Fitting a small helical binder to an N-acetyltransferase

A binder for this site has to meet several kinds of chemistry at once. The target, an N-acetyltransferase from Bacteroidota, presents strands in which hydrophobic side chains lie among polar ones, next to a C-terminal tail rich in charge. The problem is to cover the greasy groups while satisfying the hydrogen bonds and charges around them.

The target sequence is: MNKEVILNEAEHRFEIQNPEGIAFVEFNLFRNGIVFTHTEVPPALEGNGLAGALAKHVLEYAKAQNWEVLPLCPYIKGYIDRHDEYKSISSLHREK

The starting design, an 86-residue minibinder, is: SIIDRQALDLVKEIKKLAKKEGINKDQERALRTLIQITHYLVASEDKNLDVEPLLEIIETRAEENLSEEIVEKFRKIIELLRKKFQ

Predicted structure:
């Protein structure tokens, strides 16, 4: 099973491609930041840790870019809920 | 709530304007994201959420991608949401 995350700029998503389908995180860029809008893992690929691999990859990518993250998709938000190291870059994890 | 309904009515007006204007794929992607942020804030009951960064994204992305008529409606949404989270 391929677990490599690639950036598909044309489709605005980070992807893990396999013969059984594509697991992905969709995004939209804004100035100095990224909105994660939708995460999907095809049923045939479930249970292989692909959503977690995607989440780690895209958050490390955003961190390396010094970007703010708006995690609108539930999976990425939930991942950040459980991984304190990404809370400082998340717009939904700051207290006013 | 009245504020929530007013914000959602403005989203409906924005969708009608976007359809009438015939926006392109990049504009559609931007609009979808802004509507998603709006729906998140309308549904939210988190009194500790700092909404100002999210409202800035709405305004900035709307100004960069959408017509002034649509931008003005998003500015009204921003005013409503700011009141909701005071």
């Amino acid at each position: 099973m391929n677990k490599e995350v690639i950036l598909n700029e044309a489709e605005h998503r980070f992807e893990i491609q396999n013969p059984e389908g594509i697991a992905f995180v969709e995004f939209n860029l804004f100035r100095n930041g990224i909105v994660f809008t939708h995460t999907e893992v095809p049923p045939a690929l479930e249970g292989n840790g692909l959503a977690g691999a995607l989440a780690k990859h895209v958050l490390e990518y955003a961190k390396a870019q010094n970007w703010e993250v708006l995690p609108l998709c539930p999976y990425i938000k939930g991942y950040i809920d459980r991984h304190d190291e990404y809370k400082s870059i998340s717009s939904l994890h700051r207290e006013k | 709530s009245i504020i929530d309904r007013q914000a959602l009515d403005l989203v409906k007006e924005i969708k009608k304007l976007a359809k009438k204007e015939g926006i392109n794929k990049d504009q559609e992607r931007a609009l979808r994201t802004l509507i998603q942020i709006t729906h998140y804030l309308v549904a939210s009951e988190d009194k500790n959420l700092d909404v100002e960064p999210l409202l800035e994204i709405i305004e900035t992305r709307a100004e960069e991608n959408l017509s002034e008529e649509i931008v003005e409606k998003f500015r009204k949404i921003i005013e409503l949401l700011r009141k909701k989270f005071q």

All structures and outcomes here are computed predictions, and none comes from an assay. The binder's second and third helices lie against the target's strands, and the loop between those helices runs along the target's tail. Each mutant is built on and compared with the working design, the best one so far.

We begin with isoleucine in place of Leu54, a third-helix residue that rests against the target's Leu70. Predicted affinity increases greatly, and Ile54 enters the working design. It keeps Leu70 and also meets the target's Ser91, while the binder's Thr33, Ile37 and Tyr40 gain contacts with the target's Asn28, Leu72 and Lys77, respectively. The two side chains are isomers, so shape probably matters: branching near the backbone may let the helices seat more closely.

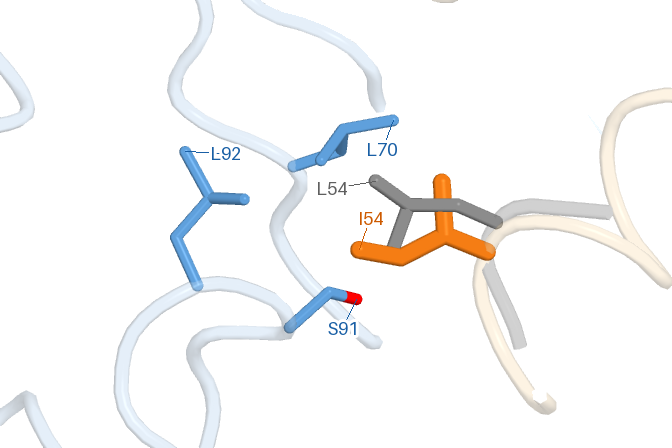
Isoleucine in place of Leu54 near Leu70, Ser91 and Leu92, with the old side chain gray, the new one orange and target residues blue. Only one of the repeated predictions is pictured each time, with dashes for its possible hydrogen bonds; a bond that most other predictions lack is treated as absent in the text.

The next mutant has tyrosine in place of Ile54 and arginine in place of Phe85. Ile54 touches the target's Leu70 and Ser91, and the backbone of Phe85, in the fourth helix, hydrogen-bonds to the target's Lys96. This is a much poorer predicted binder, with no reliable placement on the target. Crowding by the ring or the added charge could be responsible.

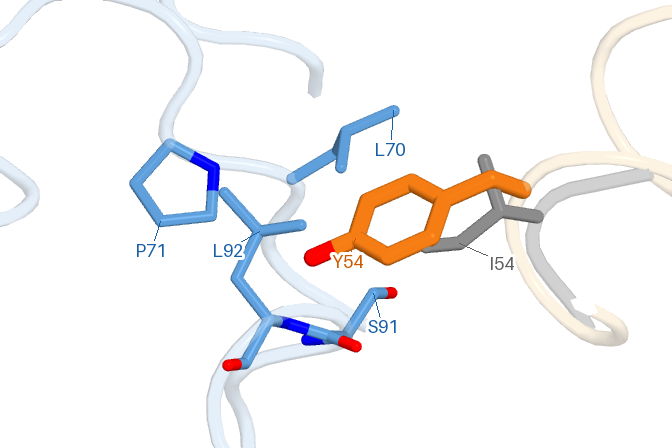
Tyrosine in place of Ile54, laid onto the earlier pose, with the target's Leu70, Pro71, Ser91 and Leu92.

Now take glycine in place of Gln36 and tryptophan in place of Asn48. From the second helix, Gln36 hydrogen-bonds to the backbone of the target's Thr37 and lies against Thr37 and Leu72. Asn48, in the loop, touches the target's Glu95 and pairs backbones with Lys96. Predicted binding is far weaker, and the binding mode becomes uncertain. Glycine removes a side chain and tends to loosen helices, while tryptophan adds bulk; either might do the harm.

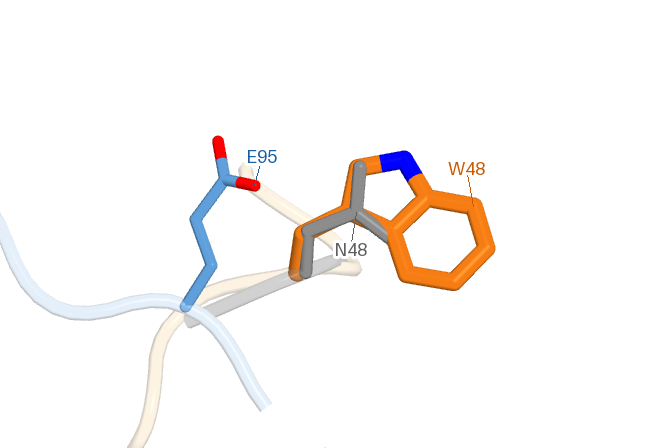
Tryptophan in place of Asn48, overlaid on the earlier pose beside the target's Glu95.

Consider lysine in place of Asp50, a loop residue that pairs backbones with the target's Arg94 and leans on its Lys96. The mutation is expected to reduce affinity sharply. Lys50 touches Lys96 and Glu95 and hydrogen-bonds to the Glu95 backbone, but it brings positive charge close to Arg94. Repulsion from this largely basic tail is the likely cost.

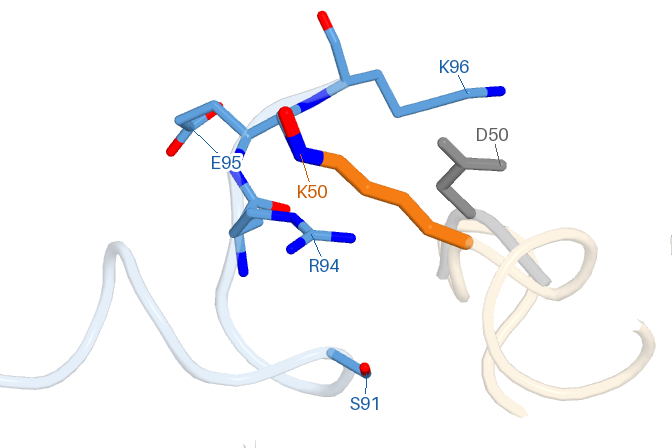
Lysine in place of Asp50, with the target's Arg94, Glu95 and Lys96.

Another mutant puts glutamine in place of Thr33, which hydrogen-bonds to the target's Asn28 and nestles against Asn28 and Val35. The predicted effect is strongly negative, and no dependable complex emerges. Glutamine can also form hydrogen bonds, but it is probably too long for the gap between the second helix and the strands.

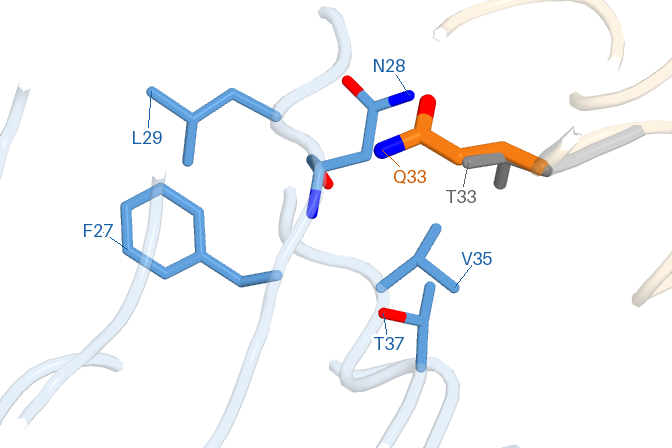
Glutamine in place of Thr33, set on the earlier pose, with the target's Asn28, Val35 and Thr37.

With arginine in place of Ile54, we return to the contact with the target's Leu70 and Ser91. Predicted affinity decreases greatly. Arg54 lies against the target's Phe30 and forms a salt bridge with Glu68, but the whole binder shifts, and its Arg29 loses the target's His12. The new ion pair apparently cannot repay the loss of a compact hydrophobic contact.

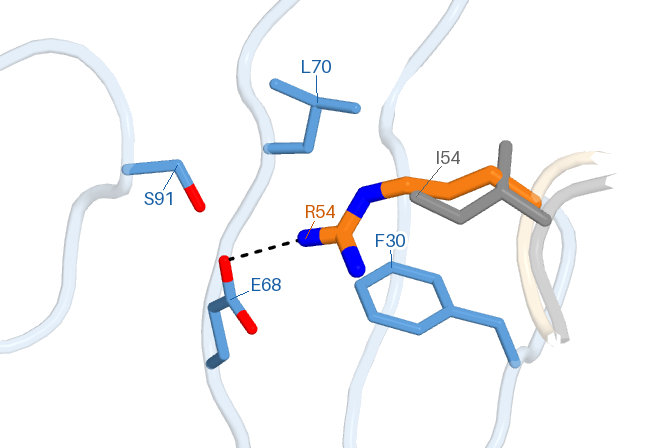
Arginine in place of Ile54, with the old binder laid onto the new pose and the target's Phe30, Glu68, Leu70 and Ser91.

Next comes alanine in place of Leu49, the loop residue that rests on the target's Leu92. Predicted binding is much weaker. Ala49 only grazes the target's Lys96, and the binder's Tyr40 and Asn48 lose the target's Lys77 and Glu95, respectively. The leucine pair probably helps fasten the loop to the tail, across a distance that a methyl group cannot span.

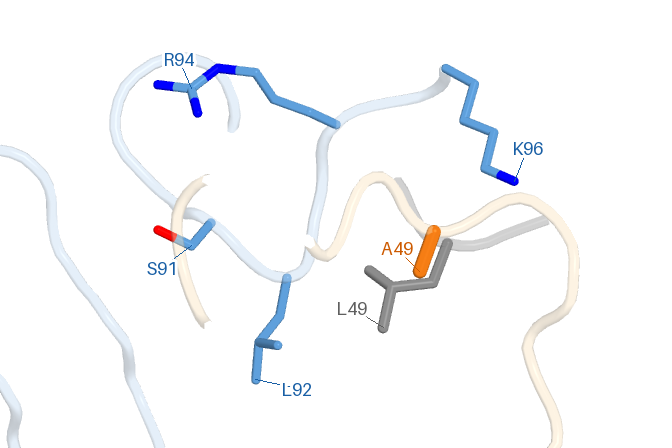
Alanine in place of Leu49, with the target's Leu92, Arg94 and Lys96.

Tyrosine in place of Ile54 is now combined with serine in place of Arg61. Ile54 meets the target's Leu70 and Ser91, while Arg61, farther along the third helix, lies on the target's Phe30 and hydrogen-bonds to Asn28 and the Leu29 backbone. The mutant is a far poorer predicted binder. Tyr54 keeps both neighbors, reaches Leu92 and hydrogen-bonds to the Ser91 backbone, but Ser61 makes no lasting contact, and the binder's Ile37 leaves the target's Leu72. The ring may prop the surfaces apart, although its effect is not isolated.

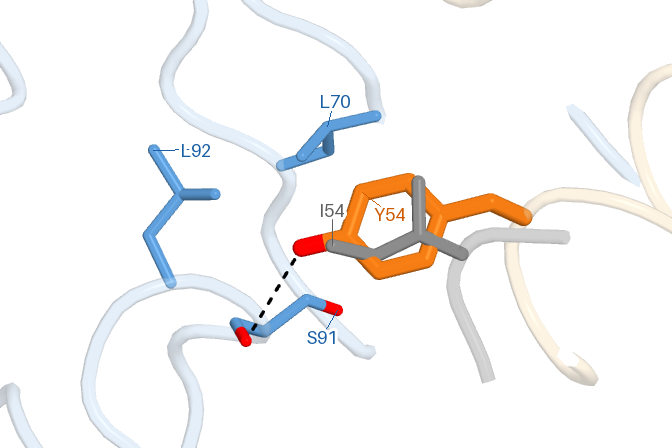
Tyrosine in place of Ile54, with the target's Leu70, Ser91 and Leu92.

Consider aspartate in place of Tyr40 with lysine in place of Glu79. Tyr40 lies against the target's Leu72, Lys77 and Leu92, whereas Glu79, in the fourth helix, has no consistent target contact. Predicted affinity falls steeply, and the binder cannot be placed with confidence. Trading a broad ring for a short acid beside leucines is the likelier cause, but Lys79 could contribute.

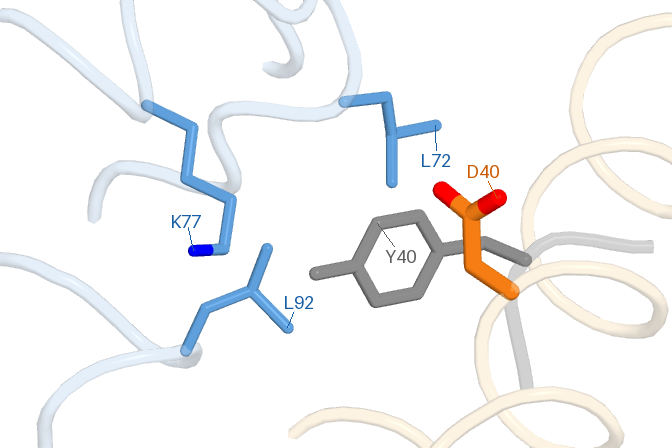
Aspartate in place of Tyr40, with the target's Leu72, Lys77 and Leu92.

Two second-helix mutations follow: histidine in place of Arg29 and lysine in place of Ile37. Arg29 lies against the target's His12 and hydrogen-bonds to His12, Asn28 and the Phe27 backbone. Ile37 covers the target's Leu70 and Leu72. The pair is expected to reduce affinity greatly, and the modelled arrangement is unreliable. Histidine lacks arginine's reach, and lysine would put charge against hydrophobic groups, so both are plausible causes.

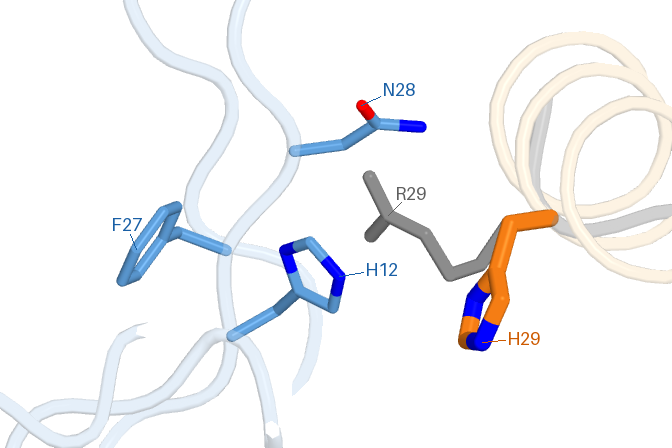
Histidine in place of Arg29, superposed on the earlier pose, with the target's His12, Phe27 and Asn28.

Now put aspartate in place of Gln36, the partner of the target's Thr37 and Leu72. The predicted effect is large and negative. Asp36 just brushes Leu72 and loses the hydrogen bond to the Thr37 backbone. A new salt bridge from the binder's Arg32 to the target's Glu26 does not compensate. The position seems to need glutamine's length and neutral amide.

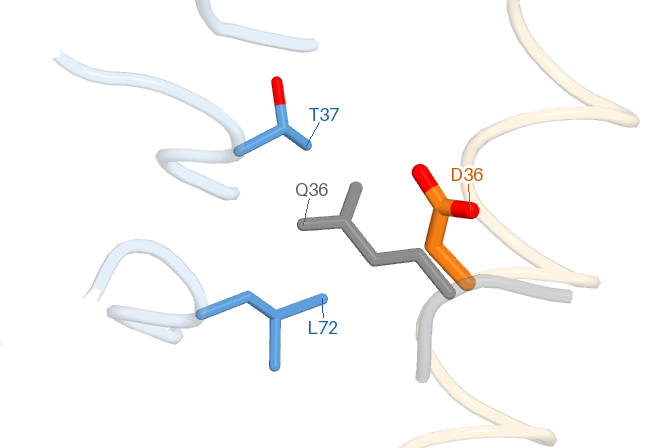
Aspartate in place of Gln36, with the target's Thr37 and Leu72.

The next pair is valine in place of Ile54, beside the target's Leu70 and Ser91, and leucine in place of Arg61, which contacts the target's Asn28, Leu29 and Phe30. Predicted binding is much stronger, and both mutations join the working design. Val54 keeps isoleucine's partners, while Leu61 only skims those of arginine. The binder's Thr33 gains the target's Thr37, and its Asp50 settles against the target's Arg94 and Glu95. Smaller side chains may allow a closer fit, but neither mutation can be credited alone. The hydrogen bonds of Arg61 appear dispensable in this combination.

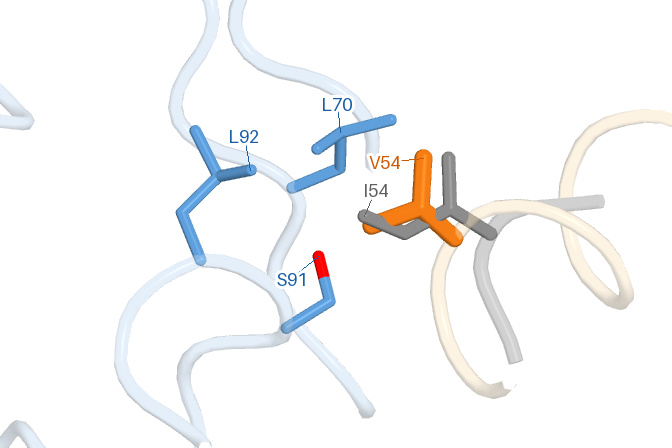
Valine in place of Ile54, with the target's Leu70, Ser91 and Leu92.

On this background, take phenylalanine in place of Arg29 and lysine in place of Ile57. Arg29 hydrogen-bonds to the target's His12, and Ile57, in the third helix, covers the target's Phe30 and Leu70. Predicted affinity decreases markedly. Phe29 spreads over the target's His12, Glu26, Phe27 and Asn28 without hydrogen bonding. Lys57 keeps its hydrophobic neighbors and forms a salt bridge with the target's Glu68. Lost hydrogen bonds or a partly buried charge may outweigh these additions.

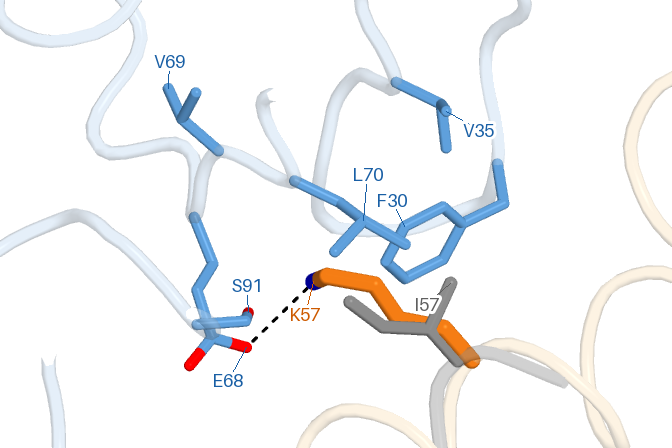
Lysine in place of Ile57, with the target's Phe30, Glu68 and Leu70.

Another mutant carries phenylalanine in place of Tyr40, against the target's Leu72, Lys77 and Leu92, and isoleucine in place of Thr60, against the target's Phe30 and Arg31. Predicted binding is about the same, and the working design stays. Both new residues keep the old partners, which suggests that neither hydroxyl group is essential.

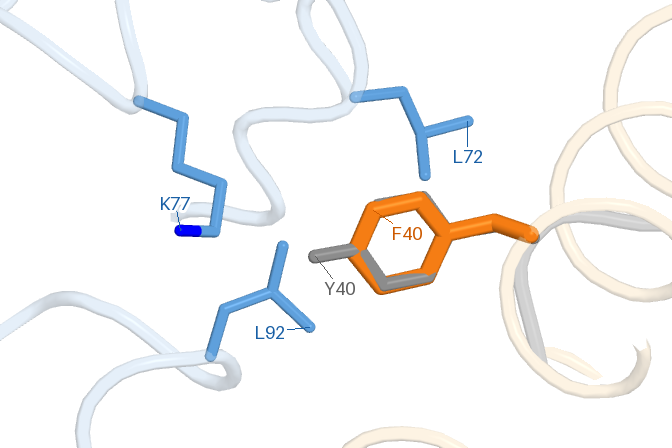
Phenylalanine in place of Tyr40, with the target's Leu72, Lys77 and Leu92.

Phenylalanine in place of Thr60 changes only that third-helix contact with the target's Phe30 and Arg31. The predicted effect is roughly neutral, and Thr60 is retained. The ring additionally reaches the target's Asn32, and the binder's Glu63 forms a salt bridge with the target's Arg31. This position probably lies at the rim, where there is room for bulk but little reward.

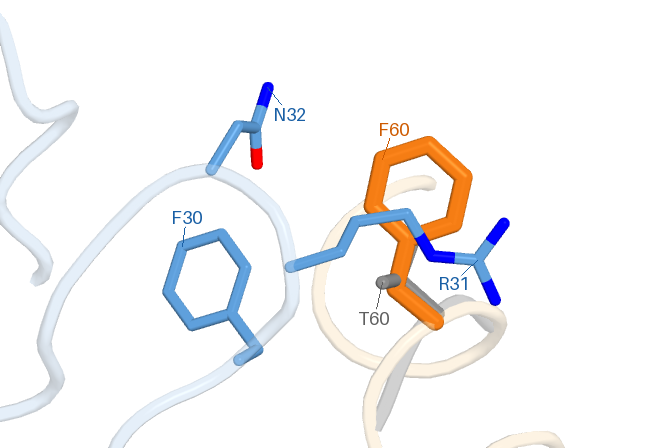
Phenylalanine in place of Thr60, with the target's Phe30, Arg31 and Asn32.

Now combine lysine in place of Leu49, which rests on the target's Leu92, with leucine in place of Val54, which meets the target's Leu70 and Ser91. This is a much poorer predicted binder. Lys49 makes only glancing contact with the target's Leu92, Arg94 and Lys96, while Leu54 keeps valine's partners and adds Leu92. Both may contribute, since earlier single mutants favor leucine over alanine at 49 and isoleucine over leucine at 54.

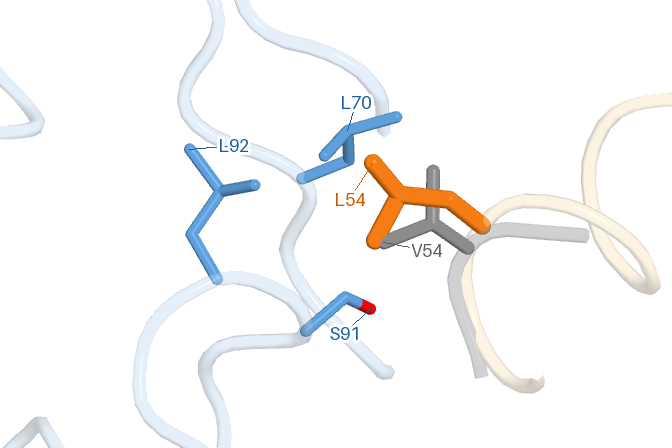
Leucine in place of Val54, with the target's Leu70, Ser91 and Leu92.

Consider tyrosine in place of Ile57, which covers the target's Phe30 and Leu70. Predicted affinity decreases greatly. Tyr57 keeps both, reaches the target's Glu68 and hydrogen-bonds to its Ser91. However, the binder's Pro53 loses that serine, and its Thr33 and Asp50 lose some contact with the target. The larger ring probably disturbs the surrounding fit.

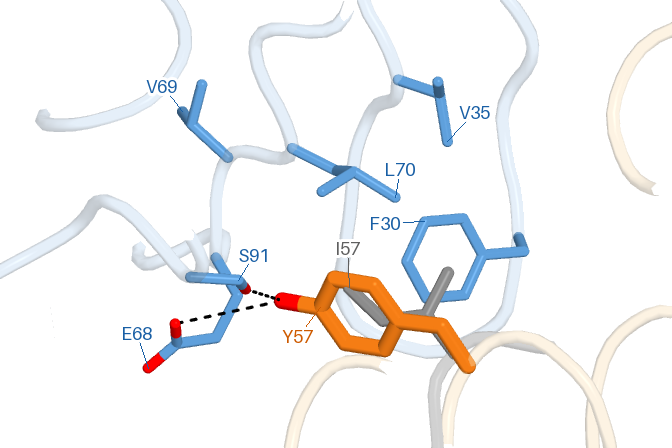
Tyrosine in place of Ile57, with the target's Phe30, Glu68, Leu70 and Ser91.

The best design overall thus has valine in place of the original Leu54 and leucine in place of Arg61. It is a far better predicted binder than the start, and its interface is modelled with confidence.

Its sequence is: SIIDRQALDLVKEIKKLAKKEGINKDQERALRTLIQITHYLVASEDKNLDVEPVLEIIETLAEENLSEEIVEKFRKIIELLRKKFQ

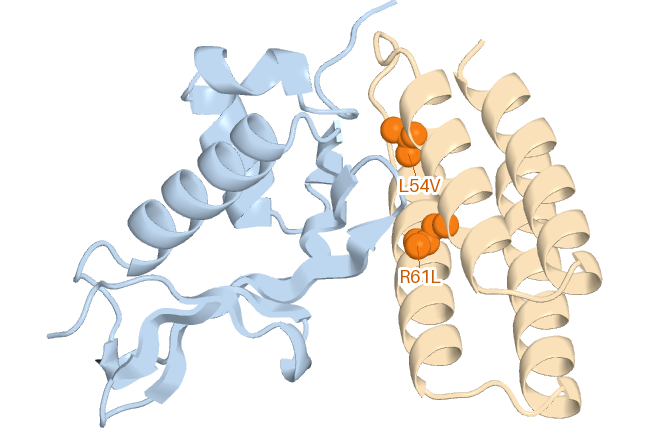
The whole final complex, with the target pale blue, the binder pale orange and side chains that differ from the start as orange spheres.

For this target, the predictions favor compact hydrophobic side chains over its Phe30, Leu70 and Leu72. That means valine or isoleucine at binder position 54, with valine tested only alongside Leu61, and isoleucine at 57. They also favor a small polar residue at 33, glutamine at 36 to reach the target's Thr37 backbone, and leucine at 49 against the target's Leu92. Aspartate at 50 suits the basic tail, which the loop holds through backbone hydrogen bonds. Arg29, Ile37 and an aromatic ring at 40 look worth keeping, though they were changed only in pairs. Position 60 is permissive.

The predictions disfavor long or bulky side chains at 33, 54 and 57, shortened ones at 36 and 49, and positive charge near the target's Arg94 or over its hydrophobic patch. An added salt bridge or hydrogen bond is not expected to help when it costs the close fit around it.